Client: The target is adenylyl-sulfate kinase from Bacteroidota: MIIQLCGLSGAGKTTLASKVQQLGGQANLNIVIIDGDQYRKTLCKDLGFSYADRSENLRRLTRLAHDYSRQGKIAIISAIHPFREIRRELKARYPGIKTVFIDCPVEVLVQRDTKGLYKRALLPQNHPDKLHNLTGLGDRFDAPEDPDLHLRTAQMSVDHAAGLLLDFIRRHIKK

The starting minibinder is: QNEAEAEAAYEAFFAQFSEEELEEMLEMLEQMLAQMRRRGTDPENQKSLERMIRSVRKYLKRRRQ

Structure prediction before any mutation:
């Protein structure tokens, strides 16, 4: 089983995935998290933030997830997945992919700004601390129109969202 | 939550910036919104930017009083 998380920077994708892995382990589910930010240091260190590079990054992560799925594991890919074209390509190549939309409006992410990412992104252009290429402010993000699960996380806790995702995983696992 | 909590969160966020930085932020947000509109992309983010722009303007008006 492959879970494709989709959502803006700072939406809590990796935190959600970690809580689901922890809870799923208590129910004997073998869940593996593929963190896109971590793999930019190794498997994807040659890739930048262009449309082509972001798409190639997701192809590599999904191939890794597919290998884990063939081992009988549940792979959760924690990455933004910003373009509808790449999501459609990957779902056509791996028909078992489930898309989970972590839907938090960018204004709520700015209000919360738990890691200071949005403060840095909204600094003046020439400020030494400015963060460039943040998806949803300067870079394109295509919200999924028909996700397999839609989590409106502006209105729920991480624990609540983790419970919903775990229930979704349990319902869609075939023997 | 409610409008009062959202307004308080915005106030705390904008307080981290100088008045000059907020004016540059407003210009930047307006340019981002204009680009999204020209491309016909990110409709939910367009709405978010519109609300953010209104909130920055409201904050600047109060800060100058």
């Amino acid at each position: 089983m492959i879970i494709q998380l989709c959502g803006l920077s700072g939406a809590g994708k990796t935190t959600l995935a970690s809580k689901v892995q922890q809870l799923g382990g208590q129910a004997n589910l073998n869940i593996v998290i593929i963190d896109g930010d971590q793999y930019r240091k190794t498997l994807c260190k040659d890739l930048g933030f262009s449309y082509a590079d972001r798409s190639e990054n997701l192809r590599r992560l999904t191939r890794l997830a597919h290998d884990y799925s063939r081992q009988g594991k549940i792979a959760i890919i924690s990455a933004i997945h910003p373009f509808r074209e790449i999501r459609r390509e990957l779902k056509a190549r791996y028909p078992g992919i489930k898309t989970v939309f972590i839907d938090c409006p960018v204004e709520v992410l700015v209000q919360r700004d738990t890691k200071g990412l949005y403060k840095r992104a909204l600094l003046p252009q020439n400020h030494p601390d400015k963060l460039h290429n943040l998806t949803g402010l300067g870079d394109r993000f295509d919200a999924p129109e028909d996700p397999d699960l839609h989590l409106r996380t502006a209105q729920m806790s991480v624990d609540h969202a983790a419970g919903l995702l775990l229930d979704f995983i349990r319902r869609h696992i075939k023997k | 939550q409610n409008e009062a909590e959202a307004e308080a969160a915005y106030e705390a966020f904008f307080a981290q910036f100088s008045e000059e930085e907020l004016e540059e932020m407003l210009e930047m947000l307006e340019q981002m919104l204009a680009q999204m509109r020209r491309r016909g992309t990110d409709p939910e983010n367009q709405k978010s930017l519109e609300r953010m722009i209104r909130s920055v303007r409201k904050y600047l008006k109060r800060r100058r009083q």

Consultant: Every structure and change in binding here is predicted, not measured.

Client: What do Y10L, M32V and N45Q together do to affinity?

Consultant: They reduce predicted affinity, so the starting design remains our reference. Binder positions 10 and 32 still touch Q111 and L137 (residues numbered above 100 are always the target's), and Q45 gains a hydrogen bond to the F141 backbone. M52 loses contact with E107, but no single substitution can be blamed.

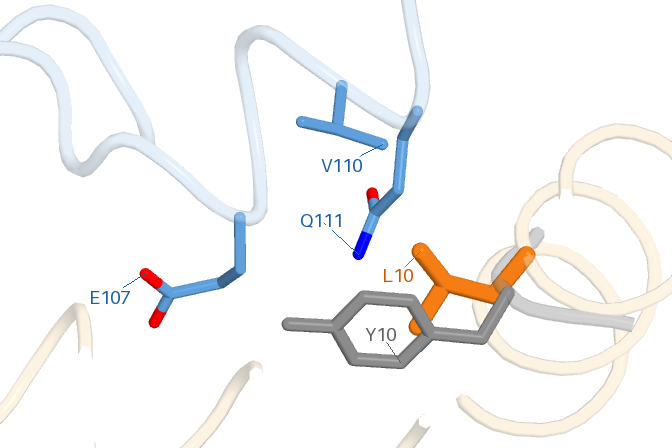
Y10L near E107, V110 and Q111, with the old side chain gray, the new orange and target residues blue. The close-ups each come from a single predicted structure, whose polar contacts are dashed; some don't hold up in repeat predictions, and the text doesn't count them.

Client: Does A9F improve or worsen binding?

Consultant: It greatly worsens predicted binding. A9, in helix 1, sits against Q111, and with phenylalanine no reliable pose emerges. The ring may not fit.

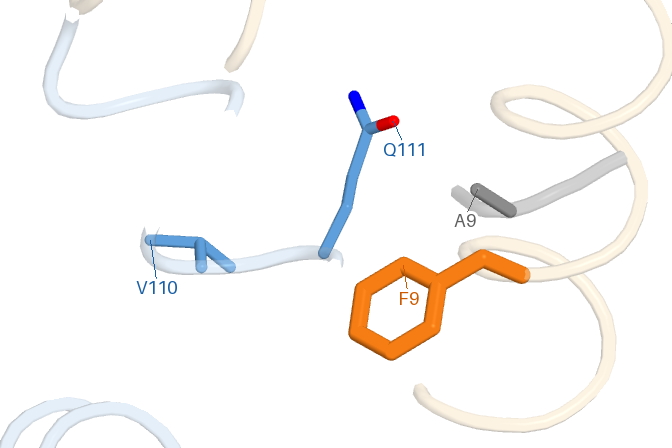
A9F near target V110 and Q111.

Client: Does E24V reduce affinity?

Consultant: Yes, the computed drop is large. E24, in helix 2, rests on P124, whereas the valine design cannot be confidently placed. Valine's weaker helix propensity might contribute.

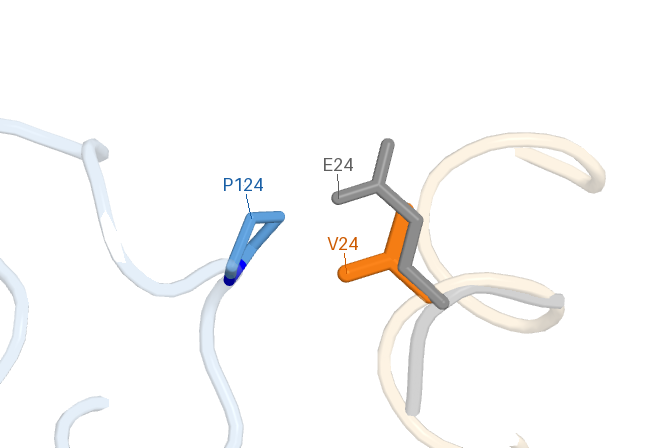
E24V overlaid on the reference pose, near target P124.

Client: What happens to affinity with Q1M, M28Y and M32V?

Consultant: It is predicted to rise, and this design becomes the reference. In helix 2, Y28 keeps methionine's contact with L122 and adds a hydrogen bond to the G138 backbone, while V32 still meets L137. The terminal M1 only grazes Q111. Elsewhere, L29 reaches L122 and S48 bonds to the E107 backbone. Tyrosine plausibly helps, but its effect is not isolated.

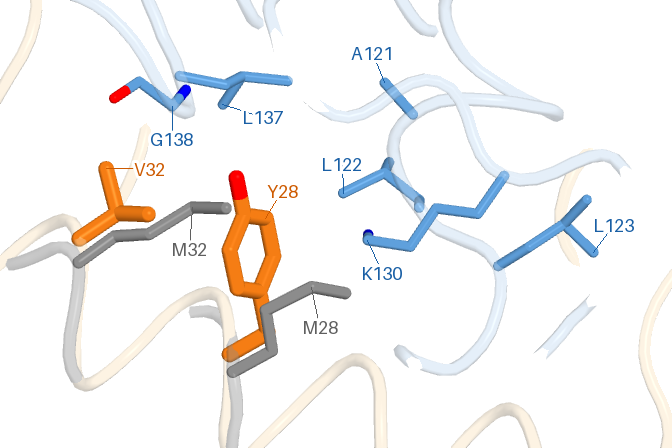
M28Y and M32V near target L122, L137 and G138.

Client: Is binding better or worse with M52H?

Consultant: Much worse, in the prediction. M52, in helix 3, lies against E107 and V110; histidine keeps only V110. A flexible, nonpolar chain seems to fit better than a polar ring.

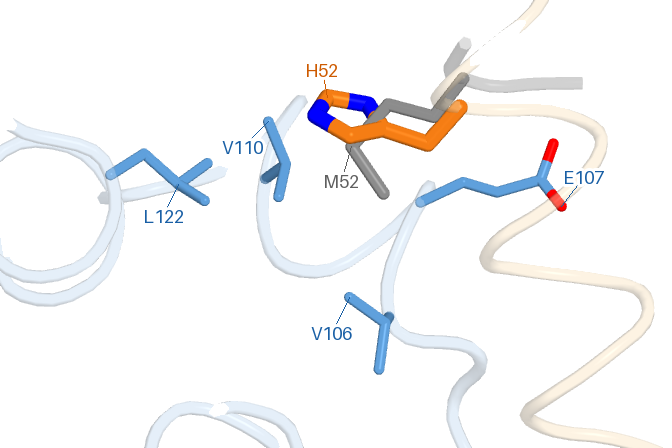
M52H near target V106, E107, V110 and L122.

Client: Do E24D, D42S and M52R weaken binding?

Consultant: Yes, predicted binding falls sharply, with no dependable pose. In the reference, E24 meets P124, loop residue D42 brushes F141 and A143, and M52 meets E107 and V110. Placing a charge against V110 is one possible cause.

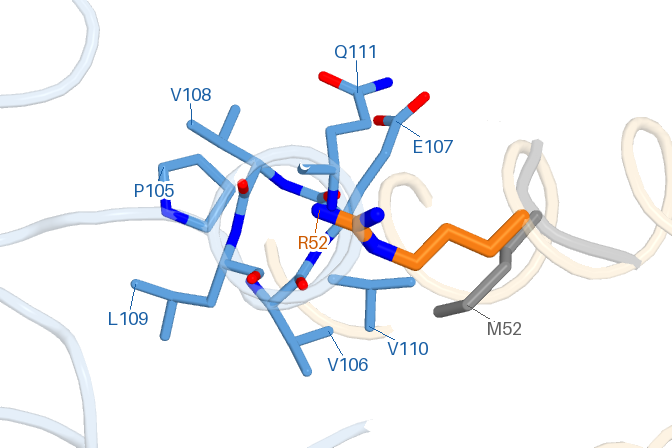
M52R overlaid on the reference pose, near target V106, E107 and V110.

Client: How do F17Q, Y28S and M52K affect affinity?

Consultant: They cut computed affinity severely and leave the pose uncertain. Loop residue F17 normally covers K119, L122 and L123, Y28 also meets L122, and M52 meets V110. Making all three strongly polar probably sacrifices hydrophobic packing.

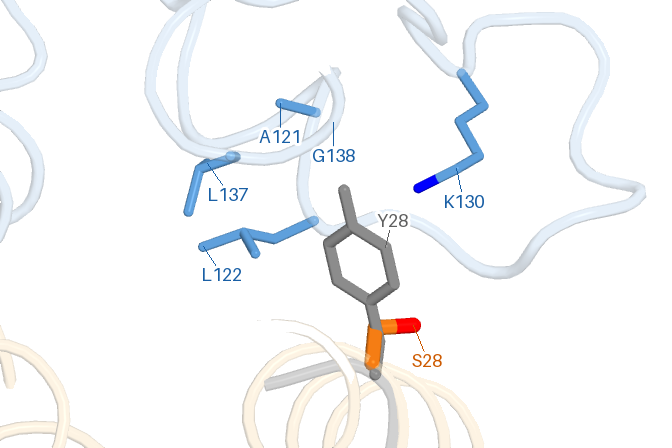
Y28S overlaid on the reference pose, near target L122 and G138.

Client: Does M25V help or hurt binding?

Consultant: It hurts predicted binding. Position 25, in helix 2, still touches L122, but L29 no longer does. The shorter, branched valine may disturb the packing around that target leucine.

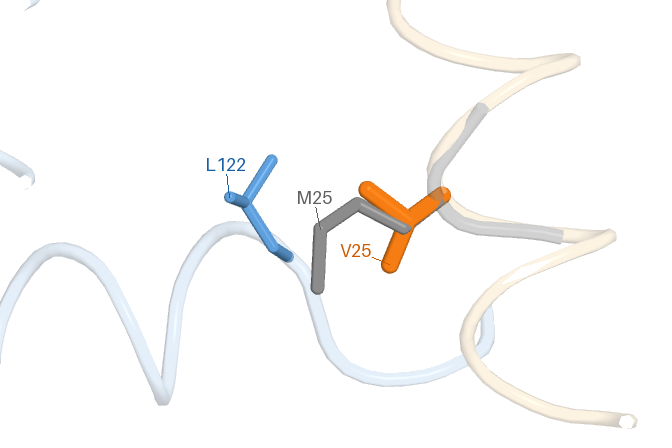
M25V beside target L122.

Client: Does R64K lower affinity?

Consultant: No, expected affinity stays about the same, and the reference keeps R64. Neither side chain, late in helix 3, makes lasting contact with the target.

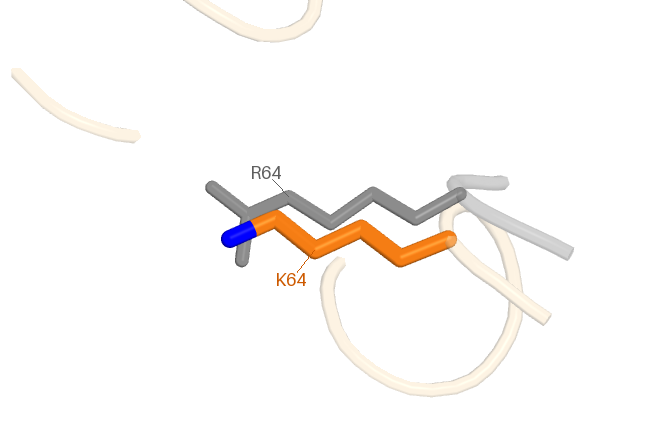
R64K, with no target residue close enough to draw.

Client: What do A9H, S48L and M52Y do to affinity?

Consultant: They greatly reduce modelled affinity, and no trustworthy pose remains. Each adds bulk where the reference already meets Q111, E107 or V110, so crowding is plausible. Leucine also lacks serine's hydroxyl, the likely link to the E107 backbone.

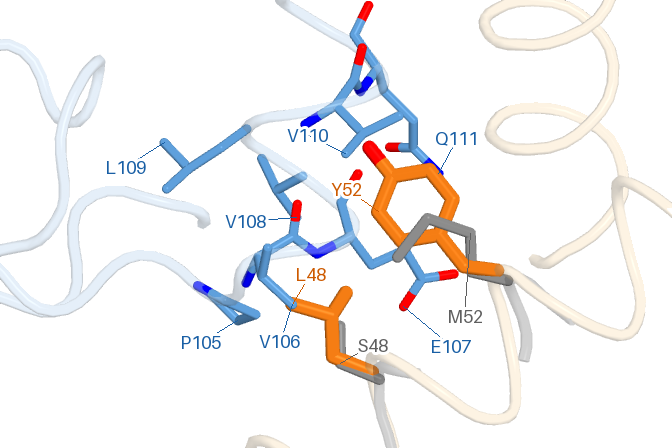
S48L and M52Y overlaid on the reference pose, near target V106, E107 and V110.

Client: Can you tell me whether Y10W, L29F and S48T improve or worsen binding?

Consultant: They worsen predicted binding considerably, and the binder shifts. Y10 touches Q111 and hydrogen-bonds to E107, whereas W10 lies on V106, E107 and V110. F29 retains L122, T48 trades the E107 backbone bond for contact with V106, and Y28 loses both L122 and G138. The larger rings may push the binder out of position.

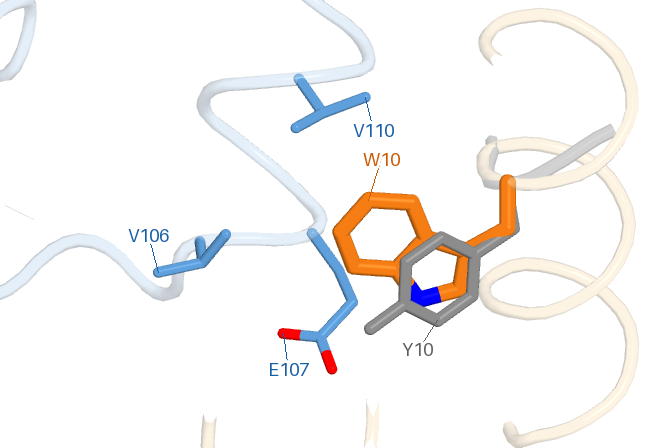
Y10W near target V106, E107 and V110, with the reference overlaid on the new pose.

Client: Does N45Q alone reduce affinity?

Consultant: No, it raises predicted affinity and joins the reference. N45, in helix 3, merely skims V106, while Q45 hydrogen-bonds to the F141 backbone. The extra methylene apparently brings the amide within reach. This substitution also appears in the unsuccessful first design, so a combination can hide a useful change.

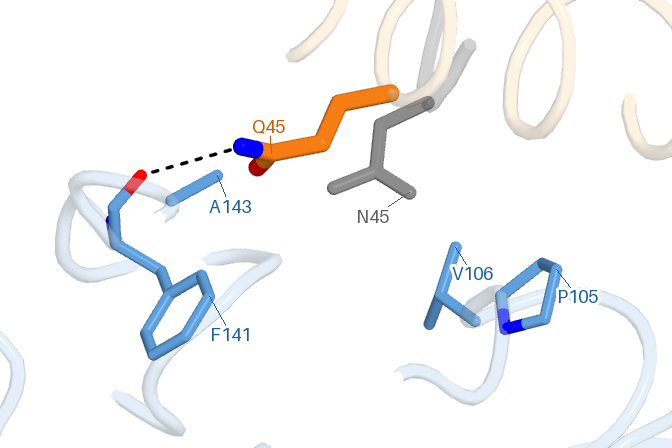
N45Q near target P105, V106, F141 and A143.

Client: How does affinity respond to Y10T, F17Q and R51Y?

Consultant: It drops steeply in the prediction. T10 loses V110 and scarcely reaches Q111, while Q17 gives up K119, L122 and L123. Y51, in helix 3, still touches E107 but cannot form arginine's salt bridge. F13 also loses D113 and Y118, so several losses may add up.

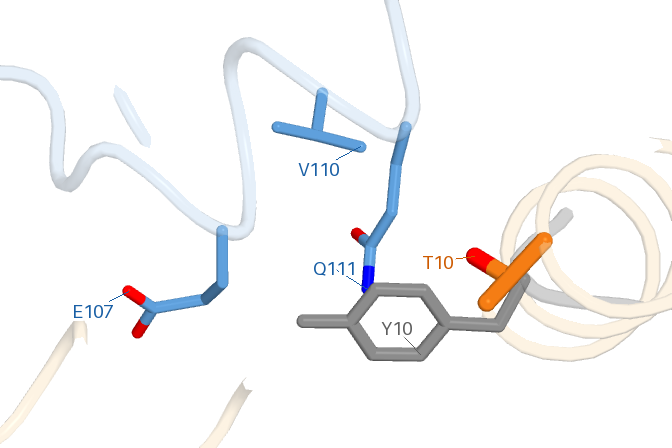
Y10T near target E107, V110 and Q111.

Client: Does A9H by itself strengthen or weaken binding?

Consultant: It greatly weakens computed binding. Histidine touches Q111 just as alanine does, so the contacts don't explain this. Together with A9F, it suggests there is little room here.

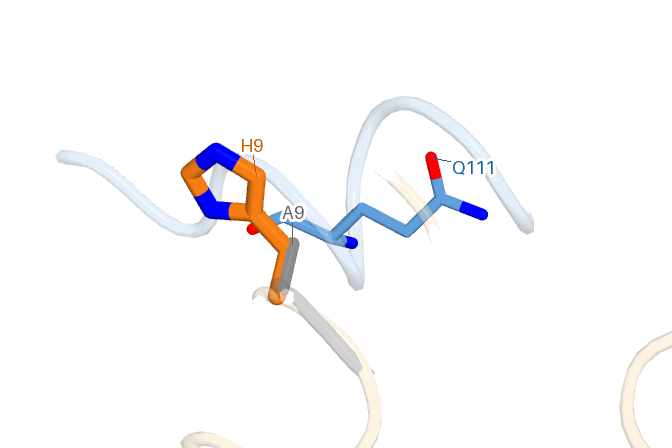
A9H beside target Q111.

Client: Does D42A cost affinity?

Consultant: Yes, predicted affinity falls. D42 only grazes A143, and alanine makes no steady contact, but Q45 also loses its bond to F141. Aspartate may shape the loop that positions Q45.

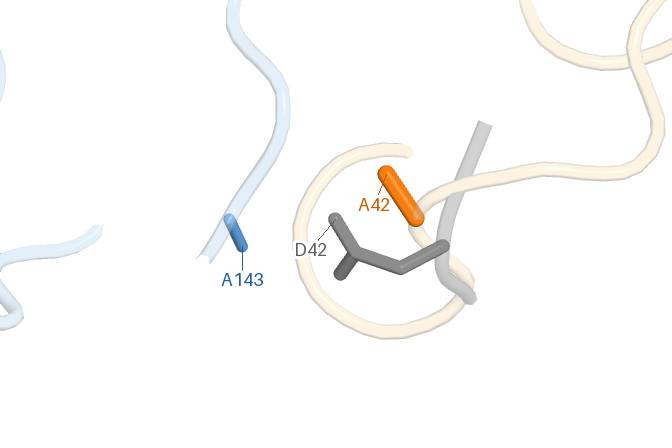
D42A near target A143.

Client: What do A6M, Y10L and L49M do to affinity?

Consultant: They leave modelled affinity roughly unchanged, so the reference stands. In helix 1, M6 lies against E107, V108 and Q111, where alanine hardly reaches Q111, and L10 keeps V110 and Q111. Position 49, in helix 3, still touches the target only lightly. Gains and losses could be cancelling.

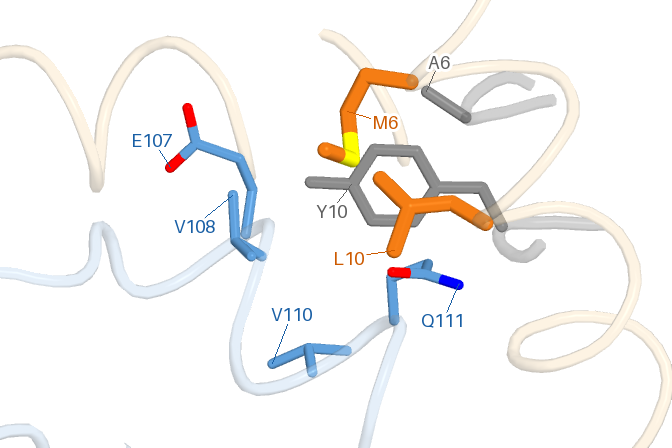
Y10L and A6M near target E107, V108, V110 and Q111.

Client: Do F13M, Q45L and R51Q improve or worsen binding?

Consultant: Predicted binding is far worse, without a credible pose. They remove the helix 1 ring nestled among V110, D113, Y118, K119 and L122, the amide that bonds to F141, and the charge paired with E107. Their separate costs are unknown.

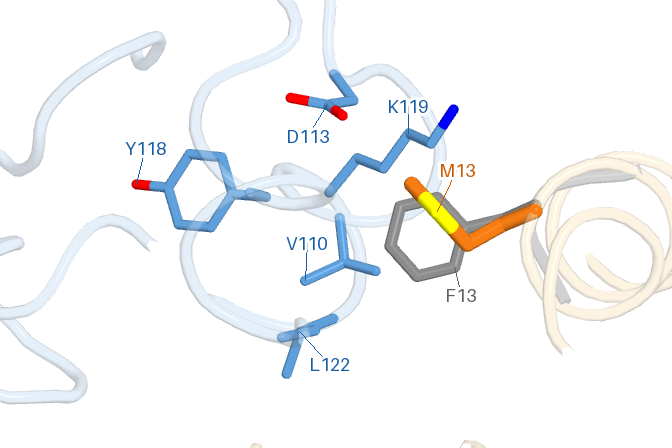
F13M near target V110, D113, Y118, K119 and L122.

Client: Do A9M, Q16R and M52F reduce affinity?

Consultant: Yes, by a wide predicted margin. M9 still meets Q111, and R16, in helix 1, keeps K119 while adding a salt bridge to D113. F52 retains V110 but exchanges V106 and E107 for L122. Bulk at 9 or 52 may outweigh the new bridge.

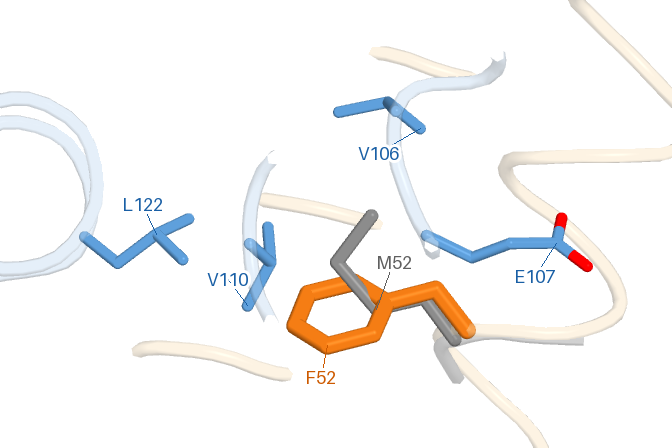
M52F near target V106, E107, V110 and L122.

Client: Which design is best overall?

Consultant: The one carrying Q1M, M28Y, M32V and N45Q, predicted to bind far better than the start through a confidently modelled interface: MNEAEAEAAYEAFFAQFSEEELEEMLEYLEQVLAQMRRRGTDPEQQKSLERMIRSVRKYLKRRRQ

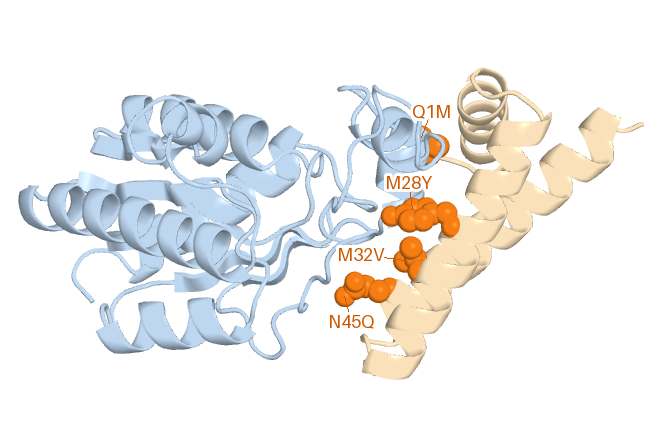
The final complex, with the target pale blue, the binder pale orange and substituted side chains as orange spheres.

Client: What does this target want from a binder?

Consultant: The predictions favor hydrophobic packing around target L122, supplied by aromatic F13, F17 and Y28 together with M25 and L29, while V32 covers L137. Along the target helix bearing E107, V110 and Q111, they favor a small residue at 9, flexible methionine at 52 and tyrosine at 10, though leucine there is tolerated in one combination.

The favored polar contacts are Q45 to the F141 backbone, and the S48 hydroxyl and R51 charge to E107, although only Q45 is supported by a single substitution. The predictions also favor keeping E24 and D42, and avoiding bulk at 9, valine at 25, and rings or positive charges at 52.